Mutating a nanobody against a ParE toxin

The target was toxin ParE1/3/4 from Methylobacteriaceae, possibly just one domain of it.

Target sequence: MTIRTTRRANLDLIEIYMSGAVKFGNAHAEHYYAGLKTLLALLEERPQMARLRDEFVRPVRLYPYRAHVVAYIEQADGILIVRVLHGRQNWARHLT

Starting nanobody: EVQLVESGGGLVQPGGSLRLSCTTSTSVSSLLGVGWYRQAPGKQRELVASIRSDGKIIYADSMKGRFTISRDNARNTVFLEMNNLTTEDTAVYYCNAMYSENGSLLVFYWGQGTQVTVSS

Predicted structure:
């Protein structure tokens, strides 16, 4: 089983890490990202933890992590992380 | 895997300038980002600046106006220009690369660091 990320999801992760490092220090950013990675591993083990949302252009699962939301889809051998966005963002605007 | 080599450190007087270089084994254009960090004795490693593959740059607040990050894709190199240095800038400076191979989860790679010492 594997965790894959879109290019856009990896840019989201960099933004989260670097903005956290600037605002709260690098130790905070490291712990936040480590916790996020732990969540992603759990989602890979149990991809159907979040319900499938079909109100977007492409069906996607959304799972909260602290101030952010992980958008992912199930794949044959794992999950694909599509985006990781702040919980206050307009999710309809951030189509697949 | 990505290998990083920092260079350009050294001894400089207060008010002086240095340019650090970070050369990557993988094409710089294929990295998702490159950053500079520093660690002074007895302190935690802190972000100095980063440049994302899409051109977005972030500076730590204390470095704004004094430090400039840039990249040269043809030479697989990322630079940190440091101006108006003070003794508080004395640290080991580390380059890091942010990379995803074949759609994998983001991984960080680190160089061994280059020493910058600011003293009279």
């Amino acid at each position: 089983m594997t965790i894959r990320t879109t290019r856009r999801a990896n840019l989201d992760l960099i933004e989260i890490y670097m903005s956290g490092a600037v605002k709260f220090g690098n130790a905070h950013a490291e712990h936040y990202y480590a916790g996020l990675k732990t969540l992603l591993a759990l989602l890979e083990e149990r991809p159907q933890m979040a319900r499938l949302r079909d109100e977007f252009v492409r069906p996607v699962r959304l799972y909260p992590y602290r101030a952010h939301v992980v958008a992912y889809i199930e794949q044959a051998d794992g999950i694909l992380i599509v985006r990781v966005l702040h919980g206050r963002q307009n999710w309809a605007r951030h189509l697949t | 895997e990505v290998q990083l080599v920092e260079s350009g450190g050294g001894l400089v007087q207060p008010g002086g300038s240095l340019r650090l270089s970070c050369t990557t084994s993988t094409s710089v254009s294929s990295l998702l980002g490159v950053g500079w960090y520093r660690q002074a004795p007895g302190k935690q490693r802190e972000l100095v600046a980063s440049i994302r593959s899409d051109g977005k740059i972030i500076y730590a607040d204390s470095m704004k106006g004094r430090f400039t990050i840039s990249r040269d894709n043809a030479r697989n190199t990322v630079f940190l220009e440091m101006n108006n240095l003070t003794t508080e800038d004395t640290a080991v400076y580390y380059c890091n690369a942010m990379y995803s191979e074949n759609g994998s989860l983001l991984v960080f790679y680190w160089g061994q660091g280059t020493q910058v010492t600011v003293s009279s």

All structures and outcomes here were computed, and none rests on a binding measurement. Numbering runs sequentially along each chain, without an antibody scheme.

The starting nanobody lay against a largely helical face of the toxin. In CDR1, Leu32 touched target Arg7 and Asn10. In CDR2, Arg52 and Lys56 formed salt bridges with target Glu15, while Ser50 and Ile58 joined framework Leu47 around target Met18. CDR3 hydrogen-bonded through its backbone to the toxin's Thr5, Asn10 and Tyr33, and set Met98, Leu106 and Phe108 against a patch comprising Leu13, Ile14, Tyr17 and Met18. Each variant was built on the best design so far, the baseline, and compared with it.

The K56R, S100D and G103V variant showed essentially unchanged predicted binding. Arg56 kept the salt bridge to target Glu15, and Asp100 kept the hydrogen bond to target Asn10. Val103 lost the backbone pairing that glycine had made with target Thr5, while binder Ile58 reached target Val22. Gains and losses may have cancelled, and the starting design remained the baseline.

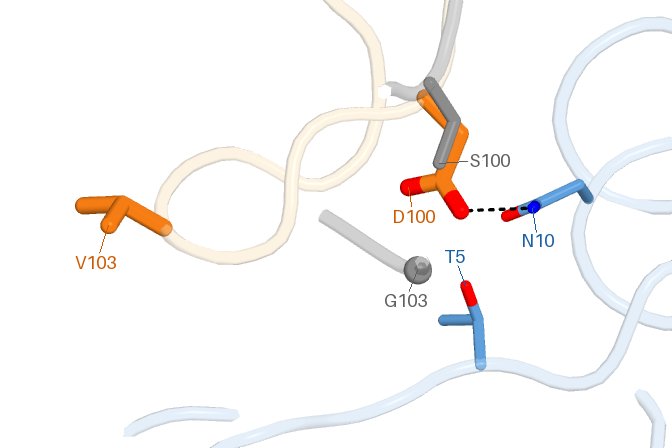
G103V and S100D near target Thr5 and Asn10, with the old binder laid onto the new pose, old side chains gray, new ones orange and target residues blue. Only one of the repeated predictions is pictured each time, with dashes for its possible hydrogen bonds; only those that persist from model to model count as bonds in the text.

For F108E, the prediction was a loss of binding. The glutamate still lay against target Tyr17 and added a hydrogen bond to it, but brought a negative charge close to target Glu30. Binder Arg52 and Ser53 also lost hydrogen bonds. Charge repulsion probably outweighed the new bond, and Phe108 stayed.

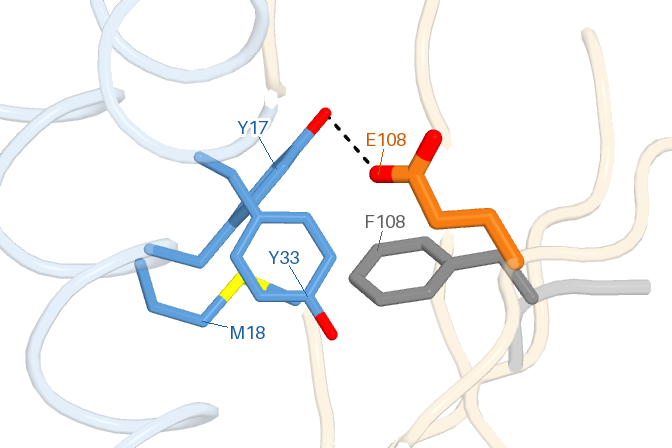
F108E with target Tyr17, Met18 and Tyr33.

Modelling G103D with F108I suggested better binding. Asp103 preserved the backbone pairing with target Thr5, and Ile108 touched target Tyr33 as well as Tyr17, a reasonable setting for a branched hydrocarbon. Framework Arg45 gained a hydrogen bond to target Asn26 and a salt bridge to Glu30. Neither mutation could be credited alone, and both entered the baseline.

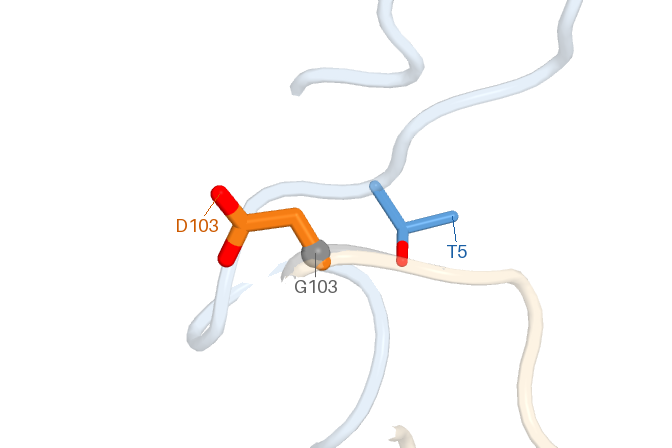
G103D beside target Thr5.

Together, S50I, K56S and S104L seemed to hurt predicted binding. Ile50 sat against target Met18 as serine had, but Ser56 was too short and uncharged to keep the salt bridge with target Glu15. Leu104 held its backbone bond to target Thr5 and lost the one to Asn10. Either loss could have contributed, and the variant was dropped.

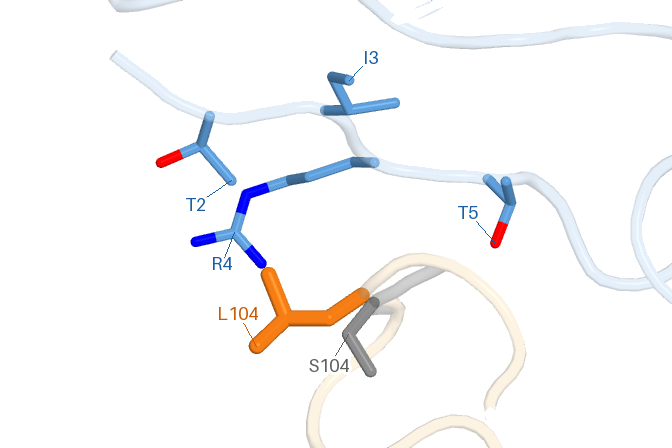
S104L beside target Thr2, Ile3, Arg4 and Thr5.

Once M98E was introduced, the modelled interaction weakened sharply. Met98 had nestled against target Ile14, Tyr17 and Met18. The glutamate instead hydrogen-bonded to target Tyr33 and paired with Lys37, and the whole pose shifted. A carboxylate is costly to bury among hydrophobic side chains, which probably explains why the new salt bridge did not compensate. Met98 was retained.

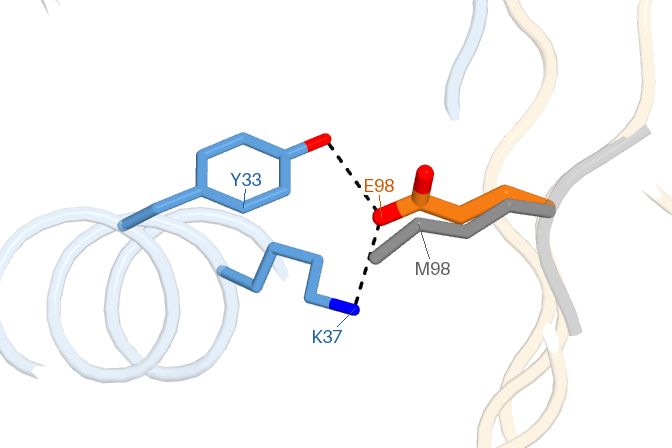
M98E with target Tyr33 and Lys37, the old binder laid onto the new pose.

The L106W variant showed about the same predicted binding. Leucine had rested on target Leu13 and Ile14, and the larger indole extended that packing to Asn10, Tyr17 and Tyr33. However, binder Arg45 lost its links to target Asn26 and Glu30. There was evidently room for tryptophan, but no net benefit here, so the baseline stood.

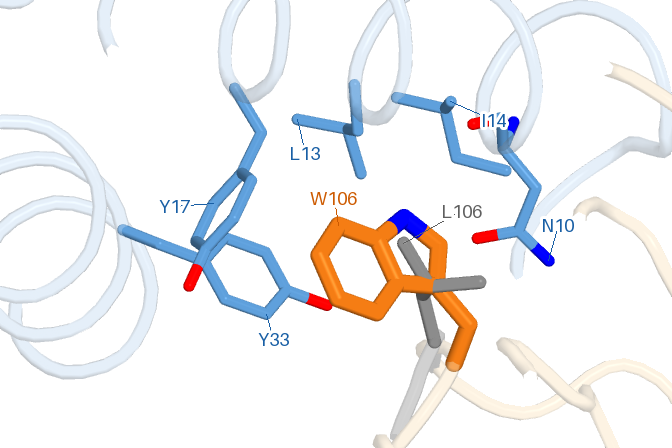
L106W among target Asn10, Leu13, Ile14, Tyr17 and Tyr33.

The computed verdict on L32V, L105Y and I108M was no real change. Val32 kept leucine's contacts with target Asn10 and Ile14. Tyr105 added target Ile3 to the existing Lys37 and Leu40 contacts, whereas Met108 kept Tyr17 but gave up Tyr33. This looked like an even exchange of packing, and none of it was carried forward.

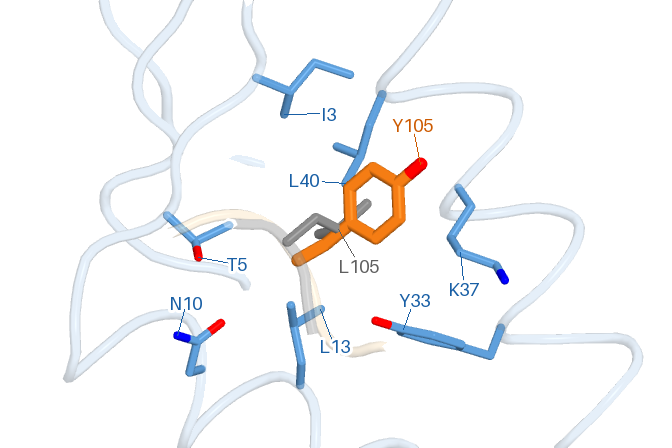
L105Y with target Ile3, Thr5, Asn10, Leu13, Tyr33, Lys37 and Leu40.

Calculations on L32Y with I108Y suggested much poorer binding. Both tyrosines kept their predecessors' contacts, and Tyr32 also reached target Arg7. Binder Arg45 let go of target Asn26 and Glu30, but that had also happened in neutral variants. The contacts did not explain so large a drop, although crowding by the rings was possible. Both mutations were discarded.

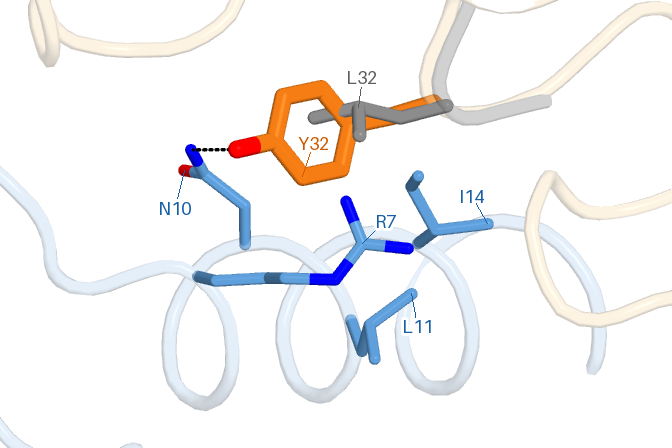
L32Y with target Arg7, Asn10, Leu11 and Ile14.

The S104Y and L106V pair appeared to hurt in the model. Tyr104 lay against target Thr2 and Arg4, and the shorter Val106 no longer reached target Leu13 or Ile14. Both positions lost their backbone bonds to target Asn10. Packing at the strand seemed a poor substitute for this grip on the helix, and the baseline was kept.

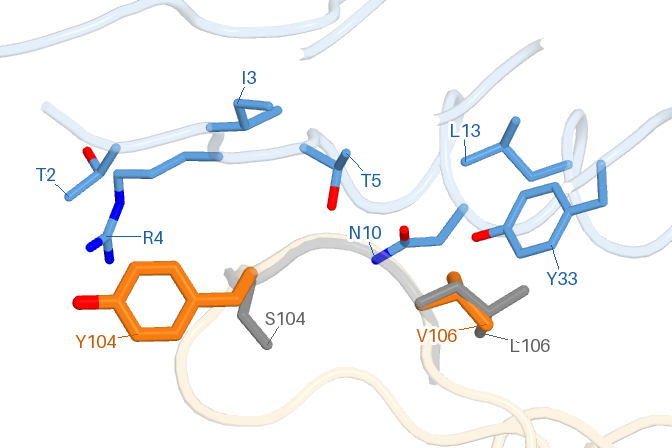
L106V and S104Y with target Thr2, Ile3, Arg4, Thr5, Asn10, Leu13 and Tyr33.

With K56R introduced alone, the predicted interaction strengthened. Arginine formed the same salt bridge to target Glu15, while binder Arg52 regained a hydrogen bond to the backbone of target Leu11. The guanidinium group may offer a carboxylate better geometry than lysine does, a benefit perhaps masked by the accompanying mutations in the first variant. Arg56 joined the baseline.

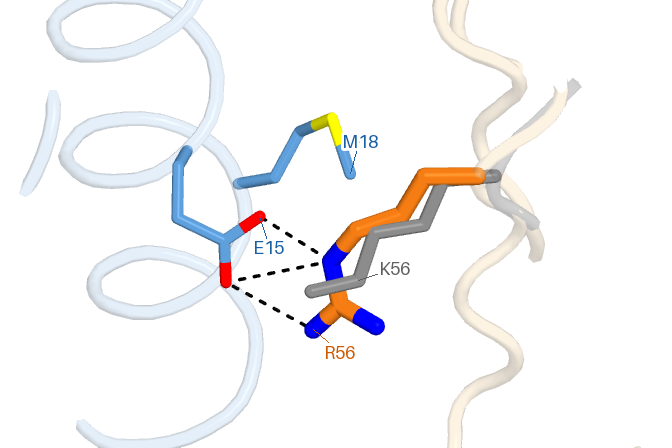
K56R with target Glu15 and Met18.

The G33N and I108H variant showed reduced predicted binding. In CDR1, Asn33 pressed against target Ile14, which glycine had only grazed, placing a polar amide on a hydrophobic surface. His108 kept target Tyr17 but lost Tyr33, and binder Ser104 lost its backbone bond to target Asn10. The two mutations' effects could not be separated, and neither was kept.

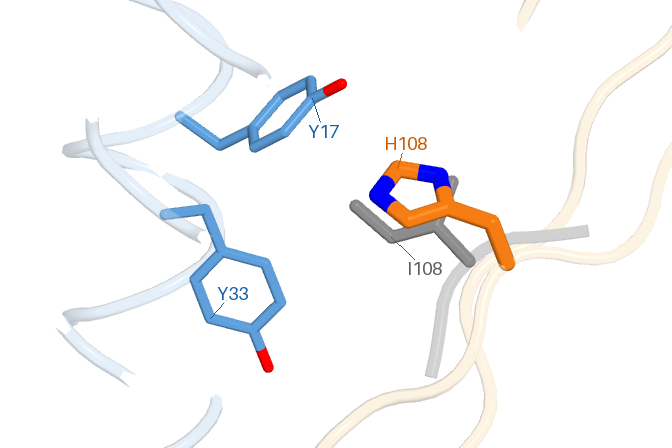
I108H with target Tyr17 and Tyr33.

For R56K with I58V, the computed result was a loss. Lys56 still paired with target Glu15, but this reversed a favorable mutation. Val58, one carbon shorter than isoleucine, left target Met18 and only brushed Val22. Thinner packing may have added to the cost of the reversal, so Arg56 and Ile58 stayed.

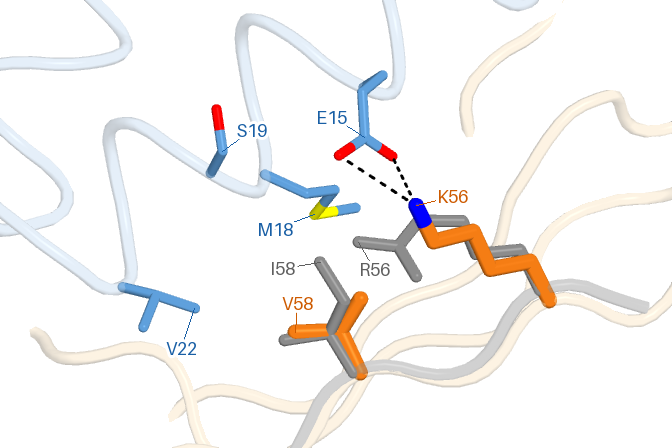
I58V and R56K with target Glu15, Met18, Ser19 and Val22.

Modelling S104E, L106W and I108H together suggested better binding. Glu104 preserved serine's backbone bonds to target Thr5 and Asn10. Trp106 extended the packing to target Tyr17 and added a hydrogen bond to Tyr33, while His108 gave up Tyr33 and hydrogen-bonded to Tyr17. Binder Leu32 also gained target Arg7, Leu11 and Ile14. L106W had been neutral alone and I108H part of a poorer variant, so their value may depend on context. All three entered the baseline.

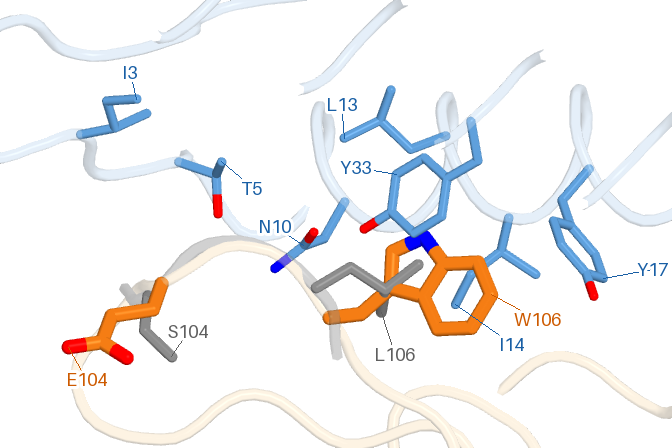
L106W and S104E with target Ile3, Thr5, Asn10, Leu13, Ile14, Tyr17 and Tyr33.

The combination of L31F, R52G and E104V seemed to hurt predicted binding badly. Phe31 found no stable partner where leucine had skimmed target Arg7. Gly52 gave up arginine's salt bridge to target Glu15 and its hold on Leu11 and Ile14. Val104 lost both backbone bonds, and binder Asp103 came away from target Thr5. Releasing CDR2 and CDR3 anchors together probably explained the drop, and the variant was set aside.

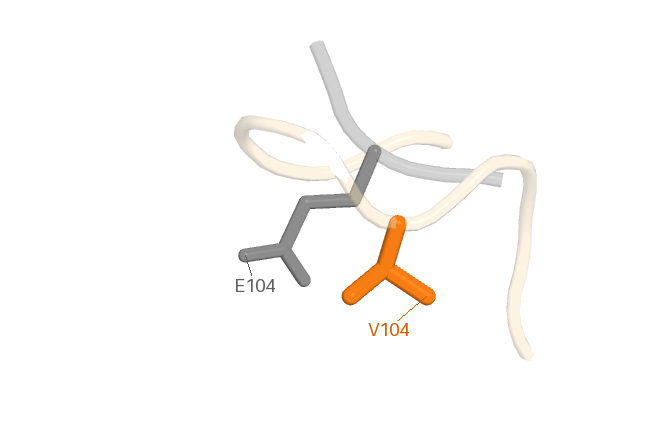
E104V, with the old binder laid onto the new pose and no target residue near enough to draw.

Once L32I was introduced, the computed interaction weakened. Isoleucine kept target Asn10 and Ile14 but lost Arg7 and Leu11, and binder Arg52 also lost its hold on Leu11. The two side chains are isomers, so shape was the likely cause, with leucine branching farther from the backbone. Since valine had been tolerated in an earlier combination, this preference may depend on the surrounding residues. Leu32 remained.

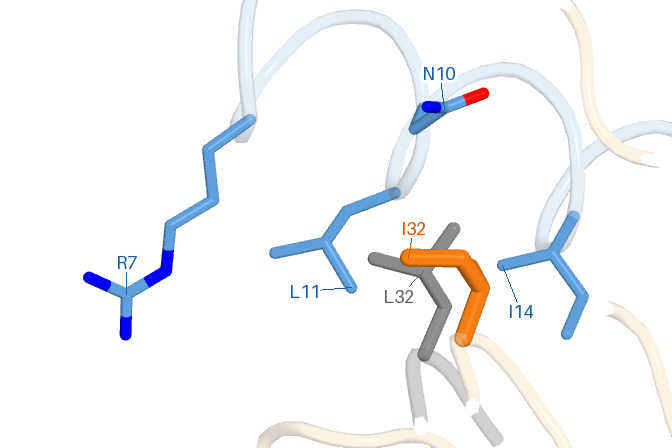
L32I with target Arg7, Asn10, Leu11 and Ile14.

The S50A variant showed practically unchanged predicted binding. Alanine touched target Met18 just as serine had, suggesting that the hydroxyl contributed little. The baseline kept Ser50.

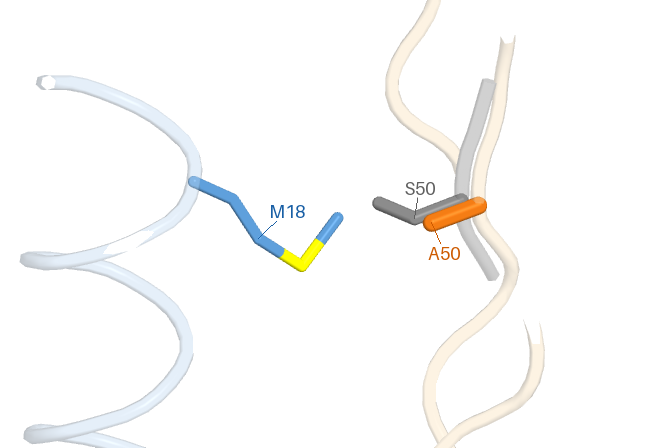
S50A beside target Met18.

The best design was therefore the baseline reached with S104E, L106W and I108H. Relative to the start it carried K56R, G103D, S104E, L106W and F108H, and it was predicted to bind far better, with a confidently modelled interface.

Final nanobody: EVQLVESGGGLVQPGGSLRLSCTTSTSVSSLLGVGWYRQAPGKQRELVASIRSDGRIIYADSMKGRFTISRDNARNTVFLEMNNLTTEDTAVYYCNAMYSENDELWVHYWGQGTQVTVSS

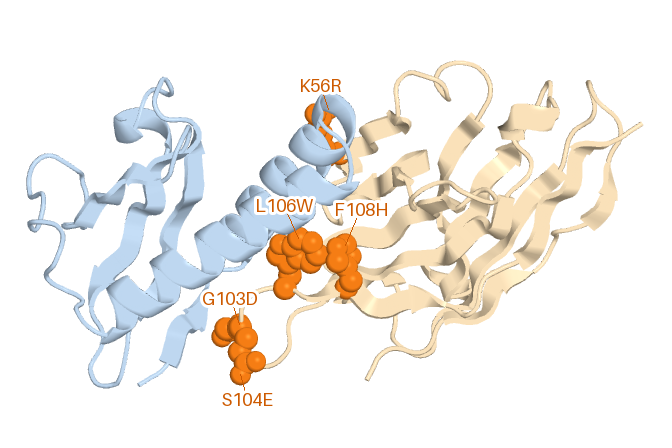
The whole final complex, with the target pale blue, the binder pale orange and side chains that differ from the start as orange spheres.

Overall, the predictions favored a binder that covered the toxin's hydrophobic patch at Leu13, Ile14, Tyr17 and Met18. That meant methionine at binder position 98, leucine or tryptophan at 106, leucine at 32 and isoleucine at 58, with serine or alanine sufficing at 50. Target Glu15 was best met by arginines at binder positions 52 and 56. The CDR3 backbone was best kept bonded to target Thr5 and Asn10, an arrangement compatible with aspartate at 103 and serine or glutamate at 104. At binder position 108, isoleucine and histidine each served against target Tyr17 in the right combination.

The predictions argued against glutamate at binder position 98, on the hydrophobic patch, or at 108, near target Glu30, and against paired tyrosines at 32 and 108. Removing a positive charge facing Glu15, shortening 58 or 106, and placing a hydrophobic residue at 104 all accompanied poorer predicted binding, though only in variants with other mutations.